Nanobody substitutions against a RelE/ParE family toxin

The target is a type II toxin-antitoxin system RelE/ParE family toxin from Bacteroidota, possibly a single domain of it.

Target sequence: MRYKLIIQPEVFEDIQQGIDWYNSRQKGLGKRFFNAVQHEYKTLRVNPGFQVRYDEVKCLPVKKFPYMIHYYINEESKTVVIMGVINTYLNPSIWEKRTGKIN

Starting nanobody, numbered sequentially: QVQLQESGGGLVQAGGSLRLSCKASGITLSSYLTTWYRQAPGKERELVALIYPEGQTITVDSVKGRFTISRDNVQNTVYLEMNNLKPEDTAVYYCNAWNLDTDADYWGQGTQVTVSS

Co-folded model of the target and the binder:
Amino acid sequence: MRYKLIIQPEVFEDIQQGIDWYNSRQKGLGKRFFNAVQHEYKTLRVNPGFQVRYDEVKCLPVKKFPYMIHYYINEESKTVVIMGVINTYLNPSIWEKRTGKIN
Amino acid sequence: QVQLQESGGGLVQAGGSLRLSCKASGITLSSYLTTWYRQAPGKERELVALIYPEGQTITVDSVKGRFTISRDNVQNTVYLEMNNLKPEDTAVYYCNAWNLDTDADYWGQGTQVTVSS
């Protein structure tokens, strides 16, 4: 493995809410959502991206779901820190408060 | 050799309680994402609850408030406490352990839970 993943506490609630939402729309869809997120985690461990300069937060779309994984890379420790799994259509202020970008 | 062994299933009346255990050997569950799935006959396997290595838990809404997942690191065992059981909870319950860093993936053989009306 190239990078270690660290999952911030807020992400677990993001996943919980997503699973419950999709199960309420169709039985079994929560499992598919969860598996899609895990697939993107595998991608981030191997290839979290390339940059000459670090942004504080990067985004990766979750395939087939309207969600984005928000993360940053610590190259010194070879760690990817998952900050959020956020529905693309949610109010930006929730995301901004969590990441501190407006702060 | 890695083995996950589920136990604690059985026949119970509606409204009753069971505690399922998933005991691991050959791996340390505190390094794994541990998930309970269930499968009723003729239906797809479905997610029930999970616990991350860090101890955070997710429980699906259909069983939230009734089921609780937990881990005992000394016993190397993950539990599913099931309360207020309903006939629709009848299924084979499976334990899965998945390492987020190595992608190692292990399954138990399953334990039957039957809830009589």

All structures are predicted, and each effect comes from comparing modelled interfaces, not from measurement.

Design 1. Methionine goes in place of the binder's Tyr52, a CDR2 residue resting against target Ile7 and Phe12. The substitution is predicted to be strongly deleterious. No reliable pose emerges, suggesting that a flexible hydrophobic chain cannot stand in for the flat ring.

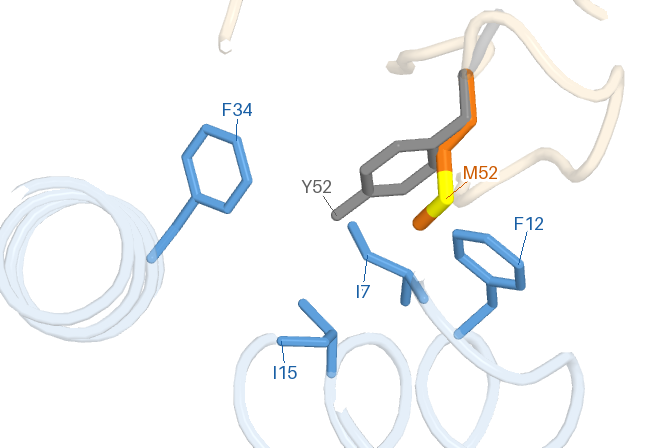
Methionine in place of Tyr52, overlaid on the baseline pose near target Ile7 and Phe12, with the old side chain gray, the new one orange and target residues blue. Each close-up shows one of several predicted models, with close polar atoms joined by dashes; some don't hold up in repeat predictions, and the text doesn't count them.

Design 2. The same Tyr52 gives way to aspartate. The prediction is strongly deleterious, and the binder cannot be placed with confidence. A short, charged side chain probably suits the nonpolar patch at target Ile7 and Phe12 poorly.

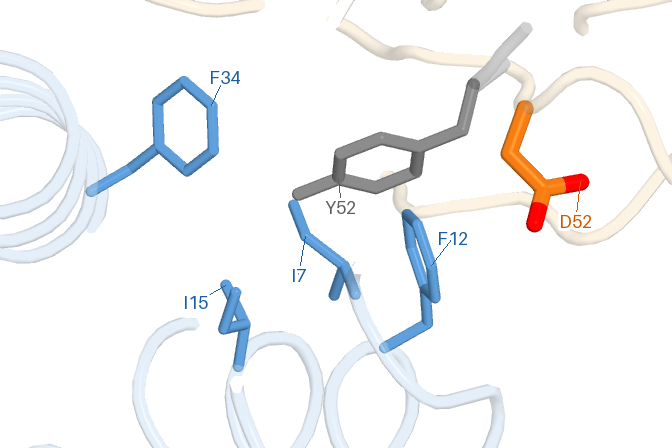
Aspartate in place of Tyr52, with target Ile7, Phe12, Ile15 and Phe34.

Design 3. The binder takes isoleucine in place of Tyr52 and asparagine in place of Glu54, which only grazes target Phe12. Together they are predicted to be strongly deleterious. The pose is uncertain, and although losing the ring may suffice, the two effects cannot be separated.

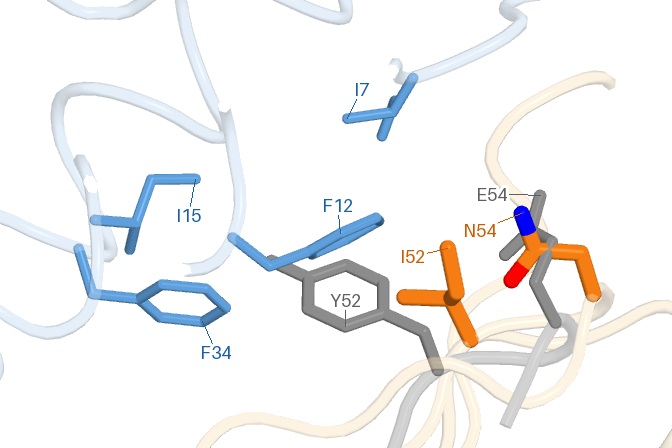
Isoleucine in place of Tyr52 and asparagine in place of Glu54, with target Ile7 and Phe12.

Design 4. Phenylalanine goes in place of Leu50, which lies in CDR2 against Phe34 on a target helix. A strongly deleterious effect is predicted, with no dependable pose. The side chain is still hydrophobic, so its size or shape is the likely problem.

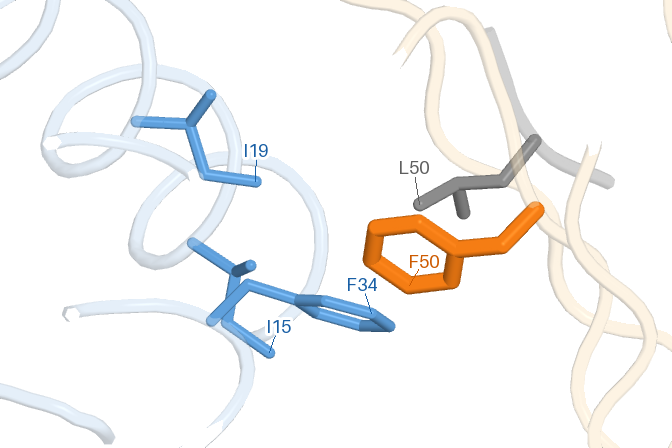
Phenylalanine in place of Leu50, with target Ile15, Ile19 and Phe34.

Design 5. Lysine goes in place of Leu50, again at the contact with target Phe34. This is predicted to be strongly deleterious. No convincing complex forms, perhaps because burying a charge at this nonpolar contact is costly.

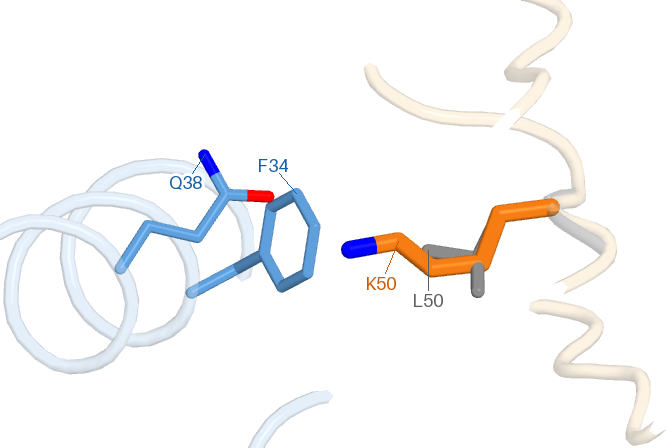
Lysine in place of Leu50, overlaid on the baseline pose near target Phe34 and Gln38.

Design 6. Leucine in place of Tyr52 is paired with aspartate in place of Thr59, a CDR2 residue whose backbone hydrogen-bonds to target Gln16. The pair is predicted to be strongly deleterious and leaves the pose unresolved. This fits a need for the ring at 52, though Asp59 may contribute.

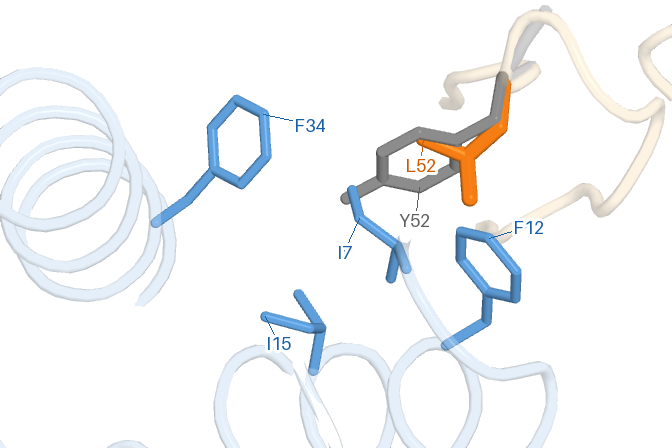
Leucine in place of Tyr52, overlaid on the baseline pose near target Ile7 and Phe12.

Design 7. CDR2 takes tryptophan in place of Gln56, which leans on target Phe12, and proline in place of Thr59, the backbone partner of target Gln16. The predicted effect is strongly deleterious, with no trustworthy pose. Tryptophan may crowd the site, or proline, which lacks an amide hydrogen, may disrupt backbone bonding.

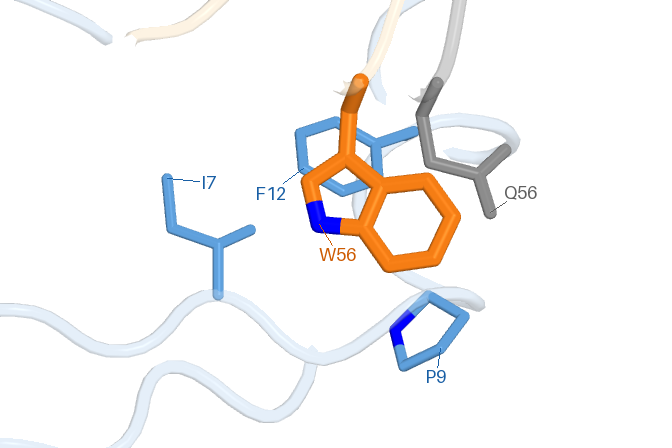
Tryptophan in place of Gln56, with target Ile7, Pro9 and Phe12.

Design 8. Serine goes in place of Thr102, a CDR3 residue with no persistent target contact. The substitution is predicted to be neutral, and the baseline stays. Serine makes no lasting contact either, so the lost methyl group seems to matter little. Elsewhere, binder Glu44 gains a salt bridge to target Arg32 without evident benefit.

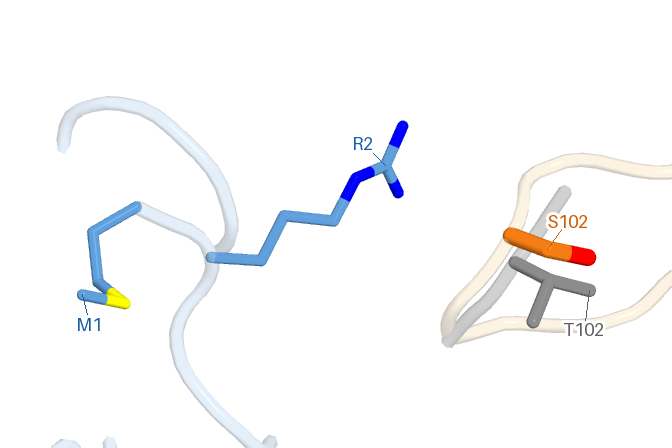
Serine in place of Thr102, with target Met1 and Arg2.

Design 9. Isoleucine goes in place of Thr35, a CDR1 residue that does not consistently reach the target. This is predicted to be beneficial and becomes the baseline. Ile35 joins binder Leu33, Leu47 and Leu50 around target Phe34, probably filling out a hydrophobic pocket while keeping threonine's branched shape. Binder Tyr52 loses target Ile7, and the bridge from binder Glu44 to target Arg32 appears again.

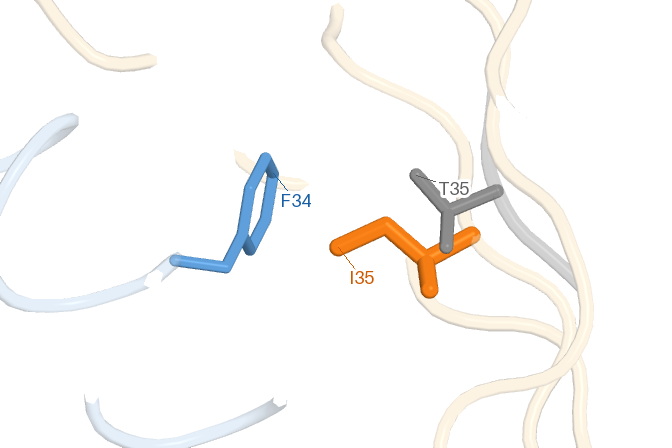
Isoleucine in place of Thr35, with target Phe34.

Design 10. Arginine goes in place of Tyr52, which now touches target Phe12 and hydrogen-bonds to target Gln38, and phenylalanine in place of Thr59, still bonded to target Gln16. The combination is predicted to be strongly deleterious. Without a credible pose, neither change can be singled out, though arginine is probably a poor match for the ring's nonpolar packing.

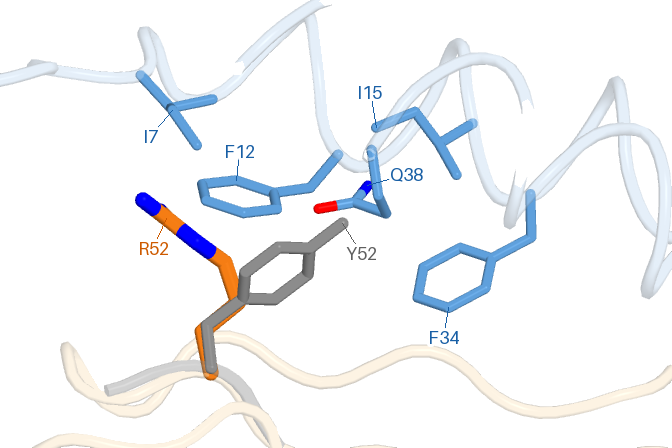
Arginine in place of Tyr52, overlaid on the baseline pose near target Phe12 and Gln38.

Design 11. The same two binder positions change, with methionine in place of Tyr52 and leucine in place of Thr59. Again the prediction is strongly deleterious and the placement unreliable. Methionine alone had this effect in design 1, so the result says little about Leu59.

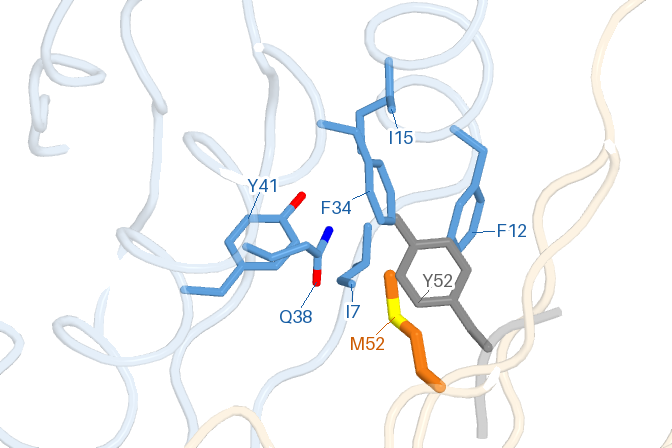
Methionine in place of Tyr52, with target Phe12, Phe34 and Gln38.

Design 12. Glutamine goes in place of Asp101 in CDR3, which forms salt bridges with target Arg2 and Arg45 and rests against the latter. The substitution is predicted to be strongly beneficial and joins Ile35 in the baseline. Gln101 lies against target Leu5 and hydrogen-bonds to its backbone, while its own backbone bonds to target Arg45. The longer, neutral amide appears to anchor the loop to the target strand better than the ion pairs did. Binder Leu100 and Asp103 also engage target Arg45, and binder Glu44 pairs with target Lys31, although binder Tyr52 loses its bond to target Gln38.

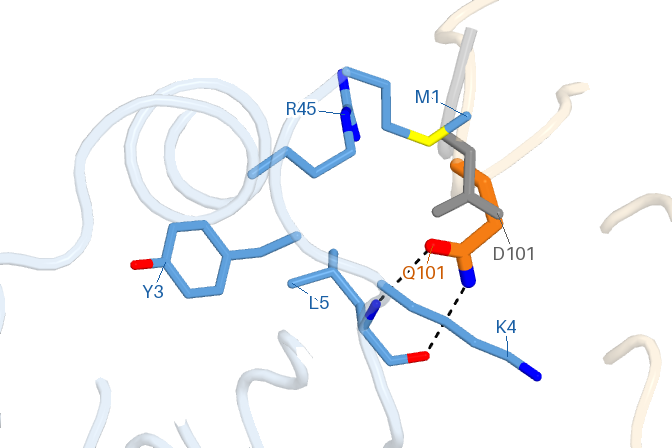
Glutamine in place of Asp101, with the old binder overlaid on the new pose near target Lys4, Leu5 and Arg45.

Design 13. Tyrosine goes in place of Ile58, which sits in CDR2 against Ile15, Gln16 and Ile19 of a target helix. A strongly deleterious effect is predicted. Tyr58 touches target Phe12 and hydrogen-bonds to Gln16 but leaves both isoleucines. The binder shifts, its Leu33 losing target Phe34 and its Tyr37 and Glu44 losing target Lys31, which suggests that the ring does not fit where isoleucine did.

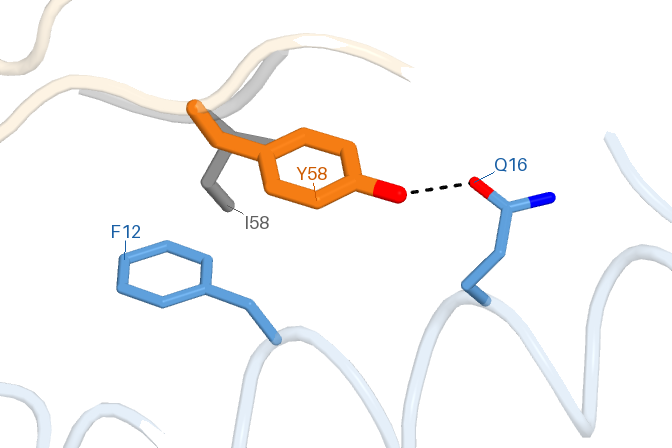
Tyrosine in place of Ile58, with the old binder overlaid on the new pose near target Phe12 and Gln16.

Design 14. Leucine goes in place of Gln56, beside target Phe12, and aspartate returns in place of Gln101, the partner of target Leu5 and Arg45. The pair is predicted to be strongly deleterious, and no clear pose remains. Reversing design 12 should be costly, but this sequence differs from the well-placed design 9 only by Leu56, which implicates leucine too.

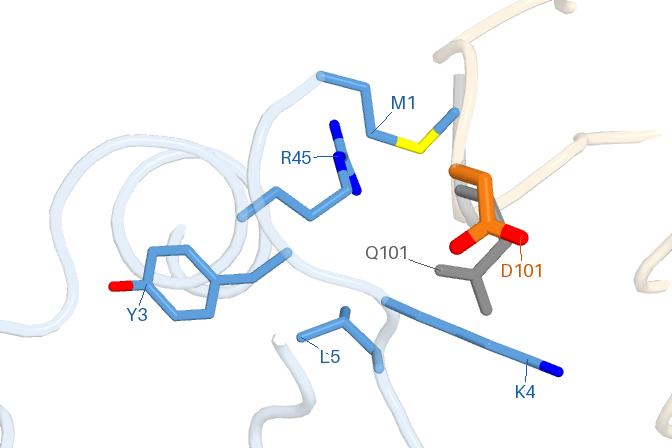
Aspartate in place of Gln101, overlaid on the baseline pose near target Leu5 and Arg45.

Design 15. Threonine goes in place of Ile58, at the contact with target Ile15, Gln16 and Ile19. This is predicted to be strongly deleterious. Thr58 keeps only Gln16, while binder Leu47 loses target Phe34 and binder Glu44 and Arg45 lose their bonds to target Lys31. Threonine is probably too small and polar to cover the two isoleucines.

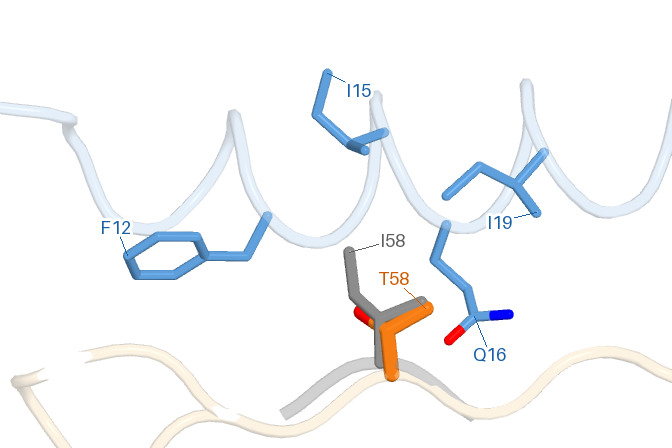
Threonine in place of Ile58, with target Ile15, Gln16 and Ile19.

Design 16. Methionine goes in place of Thr102, which now just brushes target Arg45. The predicted effect is deleterious. Met102 finds no stable partner, and elsewhere binder Leu47 gains target Ile19 while binder Glu44 loses target Lys31. These contacts do not clearly explain the decline.

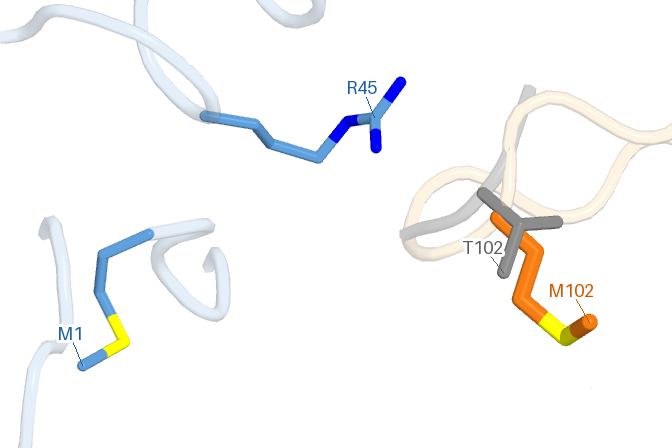
Methionine in place of Thr102, with target Met1 and Arg45.

Design 17. Isoleucine goes in place of Leu50, against target Phe34, and tyrosine in place of Leu100, a CDR3 residue that touches target Tyr41 and bonds through its backbone to target Arg45. The pair is predicted to be beneficial, and both are kept. Ile50 retains Phe34, while Tyr100 keeps the old contacts and extends to target Leu5 and Ile7. Binder Leu47, Glu54 and Trp98 also gain contacts with target Ile19, Phe12 and Tyr41, respectively. The ring's wider reach is a plausible reason, but neither substitution is tested alone.

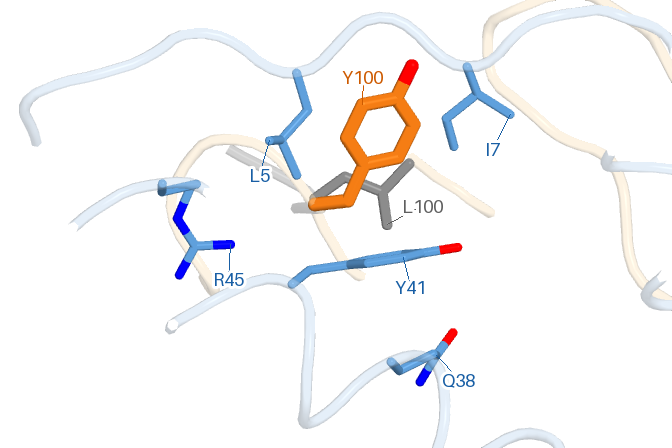
Tyrosine in place of Leu100, with target Leu5, Ile7, Tyr41 and Arg45.

Design 17 is the best overall. It carries Ile35, Ile50, Tyr100 and Gln101, and its confidently modelled interface is predicted to be much better than the starting one.

Final sequence: QVQLQESGGGLVQAGGSLRLSCKASGITLSSYLTIWYRQAPGKERELVAIIYPEGQTITVDSVKGRFTISRDNVQNTVYLEMNNLKPEDTAVYYCNAWNYQTDADYWGQGTQVTVSS

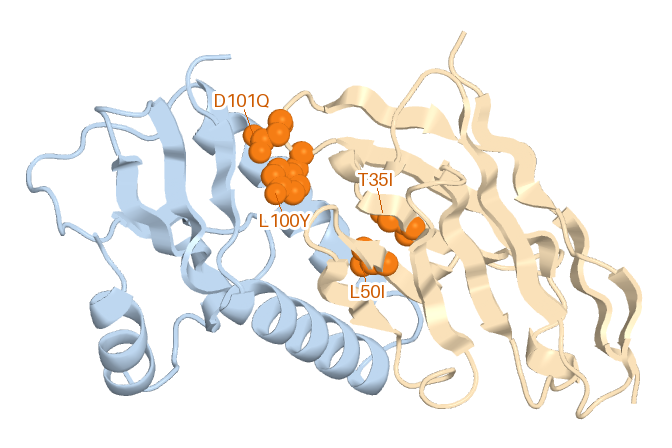
The final complex, with the target pale blue, the binder pale orange and side chains that differ from the start as orange spheres.

The predictions favor a binder that surrounds target Phe34 with aliphatic side chains: leucine at 33 and 47, isoleucine at 35, and leucine or isoleucine at 50. In CDR2, they favor tyrosine at 52 and glutamine at 56 against target Phe12, and isoleucine at 58 over target Ile15 and Ile19. In CDR3, they favor glutamine at 101 to reach the backbone of target Leu5 and, less certainly, tyrosine at 100 to span target Leu5, Ile7 and Tyr41.

Other modelled contacts are never tested alone. Binder Trp98 meets target Gln38 and Tyr41, and the backbone of binder Thr59 bonds to target Gln16. From the framework, Tyr37 and Arg45 meet target Lys31, while Glu44 and Lys64 pair with target Arg32 and Asp20, respectively.

The predictions argue against replacing Tyr52, although no other aromatic residue is tried there. They also disfavor phenylalanine or lysine at 50, leucine at 56, tyrosine or threonine at 58, methionine at 102, and aspartate at 101, despite the target arginines nearby.